Target, the prophage pi2 protein from Cellulosilyticum (possibly a single domain of it): MRLITPIYFASKTYSTDEAGDQVIEEKLRKVLSNKKSVGTNEFYQAHTAGMKPEFKIEVRKFDYKGEDKVIVDNVSYKIIRTYDNQSGFLELTLEGDVHVGS

Starting binder, a 120-residue nanobody: QVQLVESGGGLVQAGGSLRLSCAASGSVKKFGDMGWYRQAPGKQREVVATSPSESNKDYADSVKGRFTISRDNDKNTVDLQMNNLKPEDTADYYCRAIIDTSGDDEWLYWGQGTQVTVSS

Modelled complex:
Amino acid sequence: MRLITPIYFASKTYSTDEAGDQVIEEKLRKVLSNKKSVGTNEFYQAHTAGMKPEFKIEVRKFDYKGEDKVIVDNVSYKIIRTYDNQSGFLELTLEGDVHVGS
Amino acid sequence: QVQLVESGGGLVQAGGSLRLSCAASGSVKKFGDMGWYRQAPGKQREVVATSPSESNKDYADSVKGRFTISRDNDKNTVDLQMNNLKPEDTADYYCRAIIDTSGDDEWLYWGQGTQVTVSS
């Protein structure tokens, strides 16, 4: 296993600007990951049901701090599942961010 | 603490052009990855153009050949030149950037958006 794909874990922080208004900012933390493909069966099931494709990445267990969002190749994803296979790595299942207007 | 401020939106006739600009206000040391996104009423937000590095640019198929993203790291701006505009380009346009504010940390910012309306 080779951890060569950089990703950003994203977390929200809250502060106050110079005018006194609350500011929500996203702090990024860069780590290395292993990008895995979407399973063929899972892809077909998601596509047939009209669901978004999912894919998986792996990170070292100590690199994950419980974030629910990650940026891969400048695209934001939700972390919808984590799996610890007891090898010192976590497998993260990512779902693309989809906004439905109205 | 940084804000991205978009400008340049407005009403334009089909076939016309607009130039959107996004400037960071506050303490910016370096722009990282940046891009332009848009959302039309009742639709999902979609990528329009990205500039992951100074040498790389990528465009949605629907805008290739009509839109051009450009960066000015000295002015801390990213612009989107939009030519041959069509009614289907009508949307709120958002700037998004990864910004190094102080040399210590990187942060993700979204602008508040600028409205582009293309009339037929």

The site was a largely beta-stranded surface of the target. The nanobody's CDR3 lay along target residues Glu25 to Leu28, making backbone hydrogen bonds and reaching Tyr8 and Ile71, while CDR1 and the framework met a target loop at Asn74. Numbering runs sequentially along each chain and follows no antibody scheme. All structures and changes in binding described here were computed, and none was measured. Each round was built on the incumbent, the best design up to that point.

Round 1 tried E106Y/W107F in CDR3. Glu106 had packed against and hydrogen-bonded to target Tyr8, and Trp107 had covered target Thr13 and Glu25 to Lys27. Predicted affinity was essentially unchanged, so the starting design stayed. Tyr106 kept only the position's backbone bond to target Leu28, and the smaller Phe107 reached just Glu25 and Lys27. The contacts do not explain why these losses went unpunished.

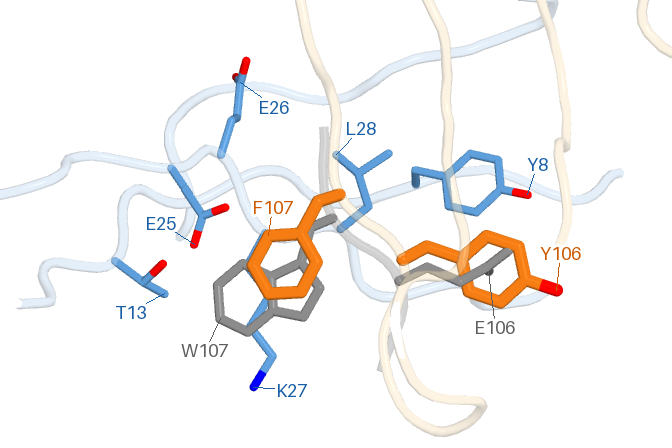
E106Y/W107F, with the old side chains in gray, the new ones in orange, and target Tyr8, Thr13 and Glu25 to Leu28 in blue. In every panel, a dashed line is a polar contact in that particular model; the text counts only contacts that most of the models share.

Round 2 combined E54F with E106Y. Glu54 in CDR2 had no lasting contact with the target, while Glu106 lay against target Tyr8. The pair ranked far higher and became the incumbent. Phe54 packed on target Pro6 and Lys30, and Tyr106 on Tyr8, Leu28 and Lys30. The pose shifted, adding contacts from binder Asp33, Met34 and Pro52 to the target's Asp73–Asn74 loop while giving up some in CDR3. The rings probably covered nonpolar surface better than the glutamates had, though neither substitution could be credited alone.

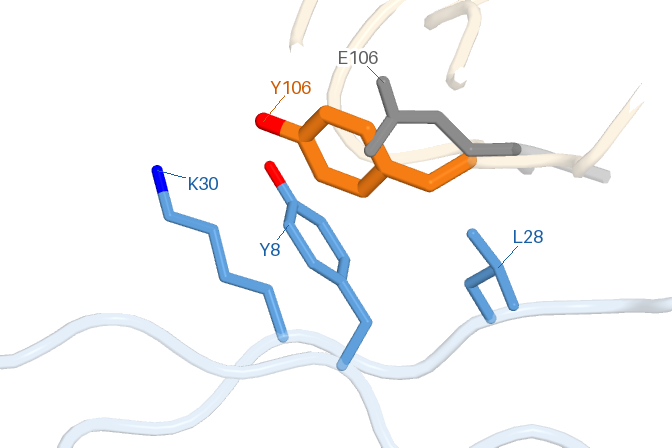
E106Y beside target Tyr8, Leu28 and Lys30.

Round 3 tested W107F by itself, replacing a tryptophan that now rested on target Glu25, Glu26 and Lys27. The predicted effect was negative. Phe107 no longer reached Glu26. Charged residues have greasy stems, and the broad indole likely covered these better, at least in this pose.

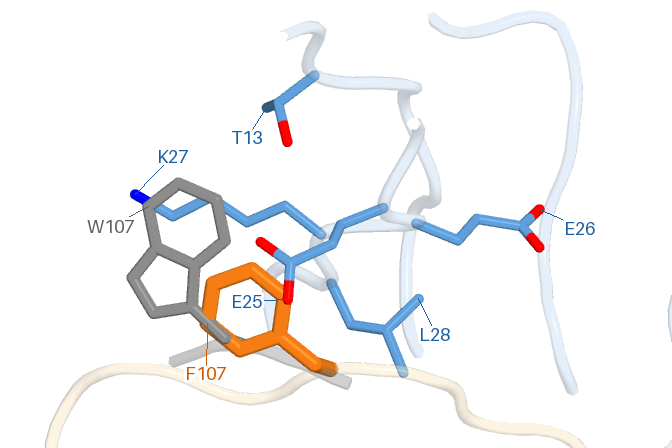
W107F with target Thr13 and Glu25 to Leu28.

In round 4 the substitutions were D58S/L108V. Asp58 in CDR2 had no regular partner, whereas Leu108 packed on target Glu26, Leu28 and Ile71 and bonded to the Glu26 backbone. Predicted affinity was lower. Ser58 found no partner either, and Val108 retained only Leu28, losing the backbone bond too. The shorter side chain seemed the likelier cause, although the two changes were not separated.

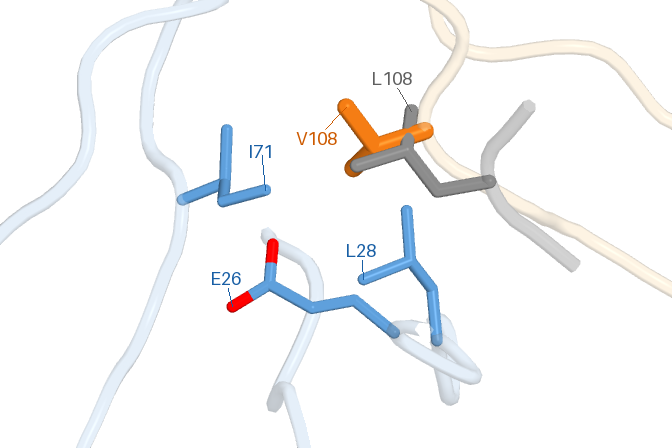
L108V among target Glu26, Leu28 and Ile71.

Round 5 introduced G35F/Y106F. Gly35 in CDR1 only grazed target Asn74, and Tyr106 lay on target Tyr8, Leu28 and Lys30. This design ranked far lower, and no reliable pose emerged from which to read contacts. A ring in place of glycine might have crowded the Asn74 loop, but this round alone could not assign the blame.

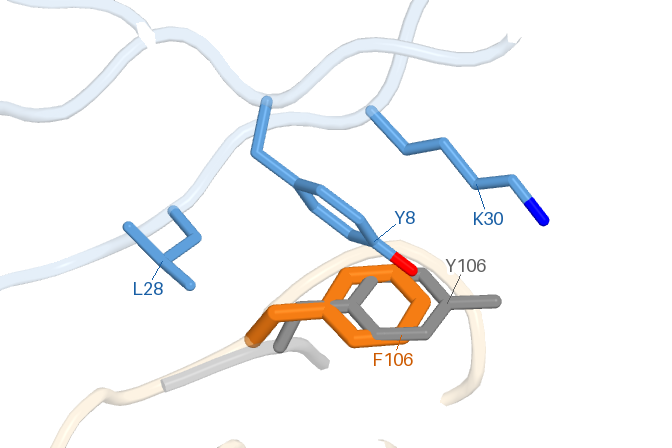
Y106F near target Tyr8, Leu28 and Lys30.

Round 6 made D58E/L108K, changing the idle Asp58 and the leucine that sat on target Glu26, Leu28 and Ile71. Predicted affinity fell. Glu58 picked up target Tyr44, and Lys108 formed a salt bridge with Glu26 and a hydrogen bond to the Ser102 backbone. However, the lysine came close to the target's positive Lys69 and gave up leucine's packing and backbone bond. The new polar contacts apparently did not repay those losses.

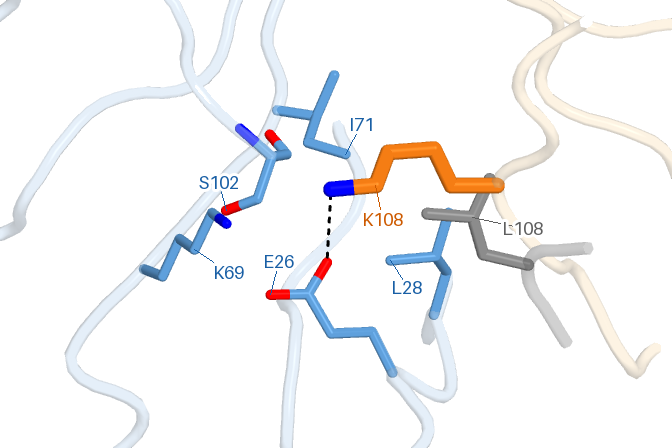
L108K with target Glu26, Leu28, Lys69, Ile71 and Ser102.

D105E, in round 7, lengthened a CDR3 acid that formed a salt bridge with target Lys27. The ranking hardly moved, and the incumbent stayed. Glu105 made the same bridge, presumably because a flexible lysine can meet an acid of either length.

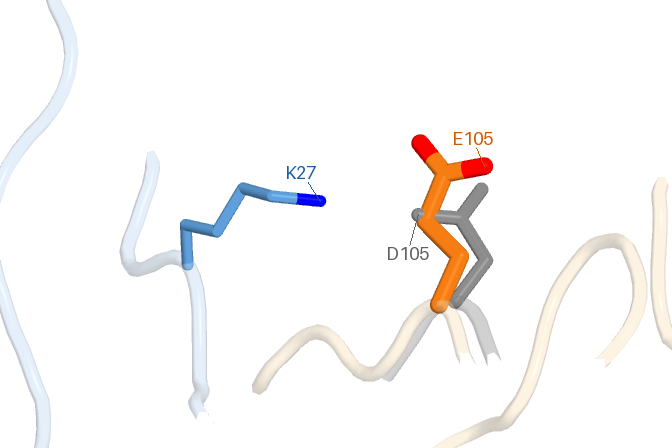
D105E opposite target Lys27.

Round 8 used D58G to remove a side chain that had no consistent contact with the target. The predicted effect was neutral, and the substitution was not kept. Gly58 made no contact either, suggesting that the aspartate had contributed little.

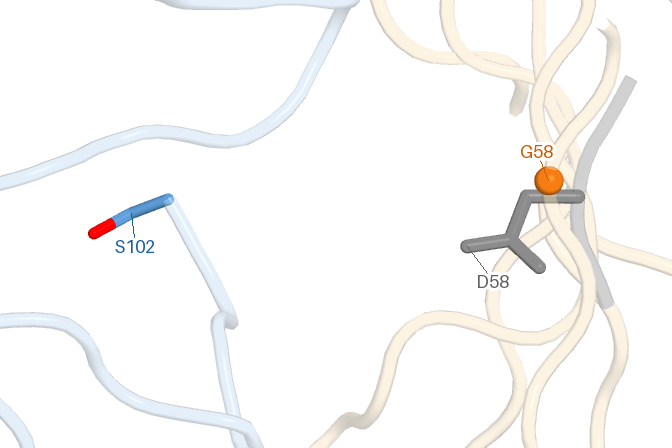
D58G, with target Ser102 drawn.

Round 9 paired D33S with W107F. Asp33 in CDR1 packed on target Asn74 and hydrogen-bonded to its backbone, while Trp107 covered target Glu25 to Lys27. The result ranked lower. In a shifted pose, Ser33 bonded to Asn74 through its own backbone, binder Met34 lost its bond to that residue, and Phe107 again missed Glu26. Since W107F had already been unfavorable alone, the serine's share was unclear.

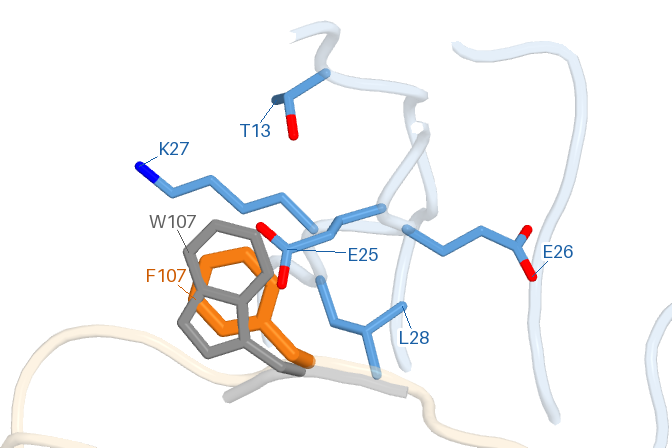
W107F against target Thr13 and Glu25 to Leu28.

For round 10, D33N/Y106W altered the aspartate bonded to target Asn74 and the tyrosine spanning target Tyr8, Leu28 and Lys30. Predicted affinity came out lower. Asn33 still touched Asn74 but made no hydrogen bond, and Trp106 packed only on Tyr8, though its backbone bond survived. Binder Phe54 also left target Pro6, and binder Ser55 lost a bond to target Asp73. Either substitution could have disturbed the seating of CDR2.

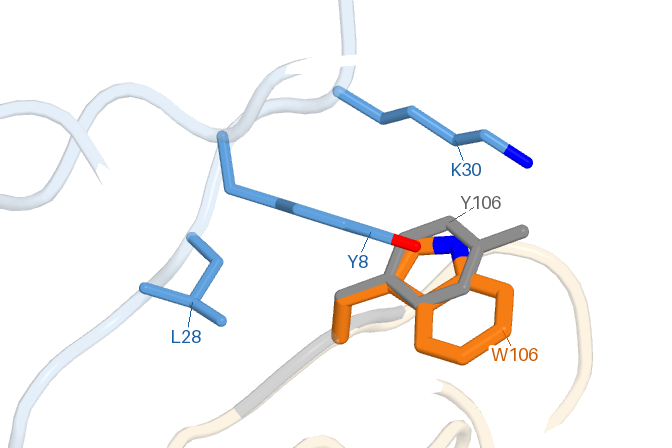
Y106W alongside target Tyr8, Leu28 and Lys30.

Round 11 brought in P52L/Y106R. Pro52 in CDR2 rested on target Asp73, and Tyr106 on target Tyr8, Leu28 and Lys30. The predicted effect on binding was negative. Leu52 kept Asp73, and Arg106 kept Tyr8 and Leu28 but put a positive charge near Lys30. The pose moved, costing contacts made by binder Asp33, Phe54 and Ser55. Charge repulsion and the loss of proline's rigidity were both plausible causes.

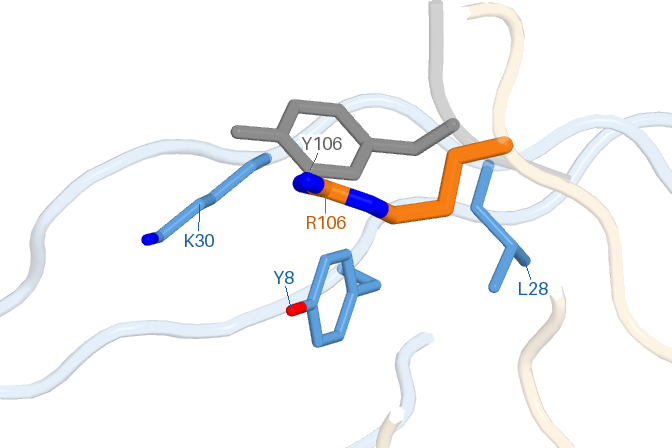
Y106R next to target Tyr8, Leu28 and Lys30.

Round 12 took Y106F alone, removing the hydroxyl from the ring that lay on target Tyr8, Leu28 and Lys30. It ranked about level with the incumbent, which was retained. Phe106 reproduced the tyrosine's contacts, so the hydroxyl appeared dispensable. That pointed to G35F as the main source of the drop in round 5.

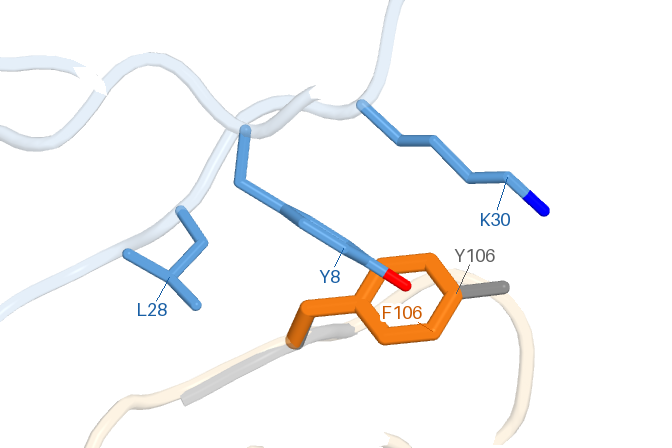
Y106F with target Tyr8, Leu28 and Lys30 around it.

In round 13, D58N neutralized the aspartate that had no settled partner on the target. Predicted affinity stayed much the same, and nothing was carried forward. Asn58 merely brushed target Thr40. With glycine and asparagine both tolerated at 58, the declines in rounds 4 and 6 more likely came from position 108.

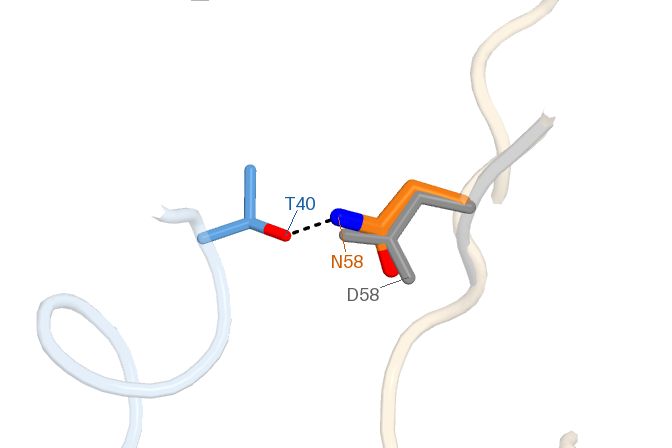
D58N near target Thr40, with the old binder laid onto the new pose.

Round 14 tried L108E, putting an acid where leucine packed on target Glu26, Leu28 and Ile71. Predicted affinity was far lower, and the complex could not be modelled with confidence. Glutamate would presumably have faced the like charge of Glu26 while offering little to the two hydrophobic residues. Together with the valine and lysine variants, this suggested a need for both reach and nonpolar character.

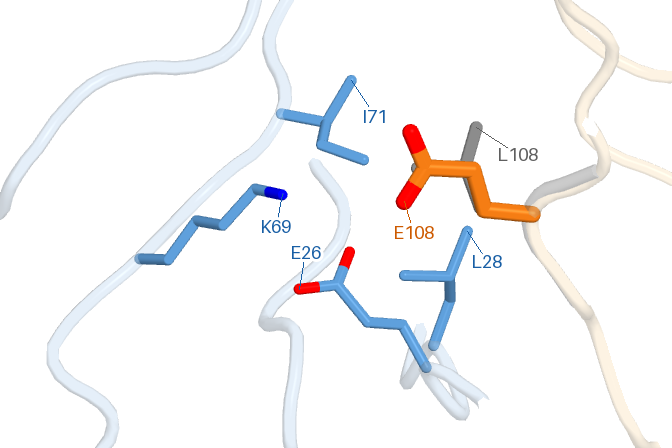
L108E amid target Glu26, Leu28, Lys69 and Ile71.

Round 15 made G32D, at a CDR1 glycine with no stable target contact. The predicted effect was positive, and this design became the incumbent. Asp32 packed against and hydrogen-bonded to target Tyr8 and formed a salt bridge with target Lys30. Binder Phe54 also reached target Ile4, and binder Arg96 bonded to the Asn74 backbone, though it came near Lys69. The gain probably arose from supplying polar partners for Tyr8 and Lys30 without removing any existing side chain.

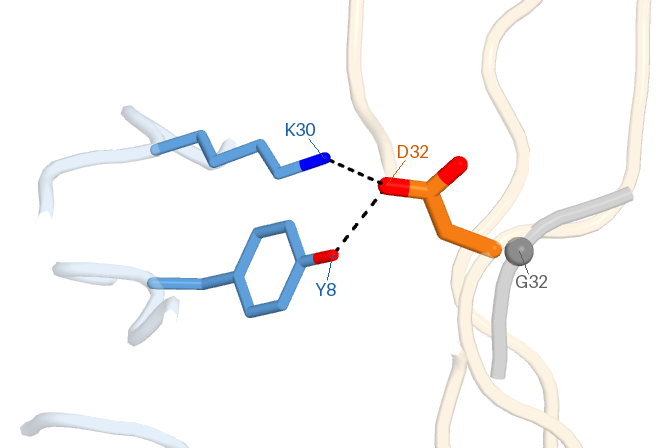
G32D facing target Tyr8 and Lys30.

Round 16 repeated D105E on the new incumbent, where Asp105 still paired with target Lys27. There was no appreciable change in predicted affinity, so the aspartate stayed. Glu105 preserved the salt bridge, again suggesting that length mattered little here.

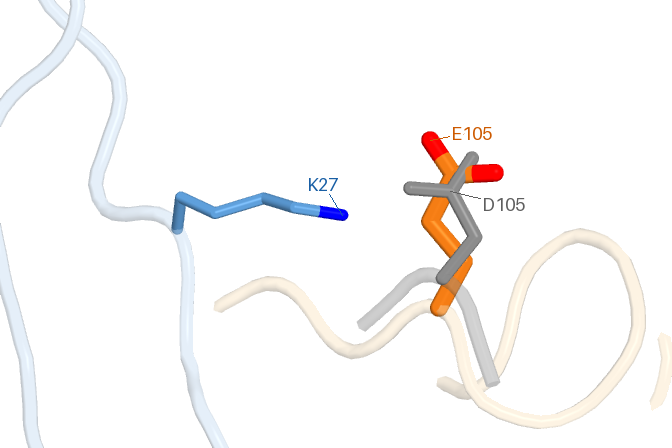
D105E beside target Lys27.

Round 17 tested D33S alone, replacing the aspartate that packed on target Asn74 and bonded to its backbone. The variant ranked lower and was dropped. Ser33 made hydrogen bonds of its own to Asn74, but the packing disappeared, as did binder Met34's bond to Asn74 and Phe54's contact with target Ile4. Aspartate may have held CDR1 in an arrangement that helped its neighbors, which would also fit the lower ranks of the earlier serine and asparagine variants.

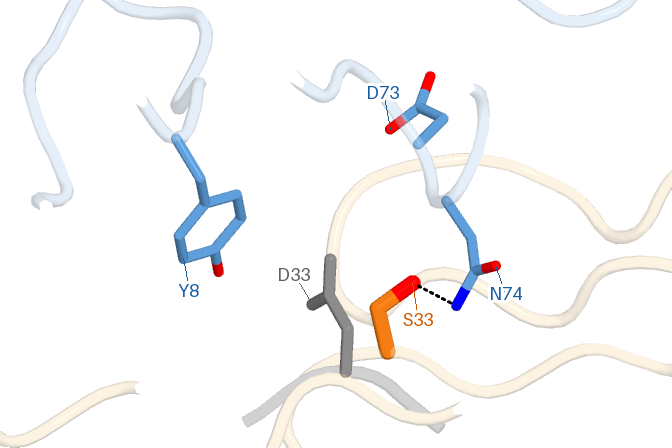
D33S with target Tyr8, Asp73 and Asn74.

The best design overall was the one from round 15, carrying G32D/E54F/E106Y. It ranked far higher than the start, with moderate confidence in its predicted interface.

Its sequence: QVQLVESGGGLVQAGGSLRLSCAASGSVKKFDDMGWYRQAPGKQREVVATSPSFSNKDYADSVKGRFTISRDNDKNTVDLQMNNLKPEDTADYYCRAIIDTSGDDYWLYWGQGTQVTVSS

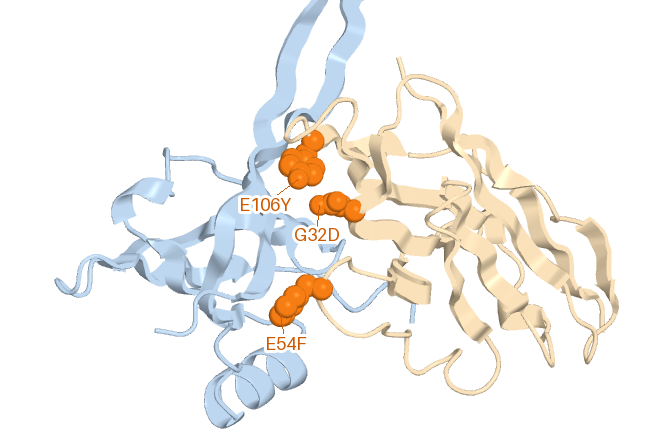
The whole final complex, with the target in pale blue, the binder in pale orange and the side chains that differ from the start as orange spheres.

For this target, the predictions favor a CDR3 that pairs its backbone with target Glu26 and Leu28 and covers the surrounding surface. That means tyrosine or phenylalanine at binder position 106 over target Tyr8, Leu28 and Lys30, tryptophan at 107 across Glu25 to Lys27, and leucine at 108 against Leu28 and Ile71. They also favor phenylalanine at 54 on target Ile4 to Pro6, although its benefit was seen only together with Tyr106. Acids suit three binder positions: aspartate at 32 for target Tyr8 and Lys30, aspartate at 33 for the Asn74 loop, and either acid at 105 for Lys27. Position 58 appears to matter little.

The predictions argue against shrinking Trp107, replacing Asp33 with serine, putting an acid at 108, and probably adding bulk at Gly35. On the weaker evidence of paired substitutions, they also discourage valine or lysine at 108, tryptophan or arginine at 106, asparagine at 33 and leucine at 52. A new salt bridge looks most useful when it comes from a previously unused position and leaves the nonpolar packing intact.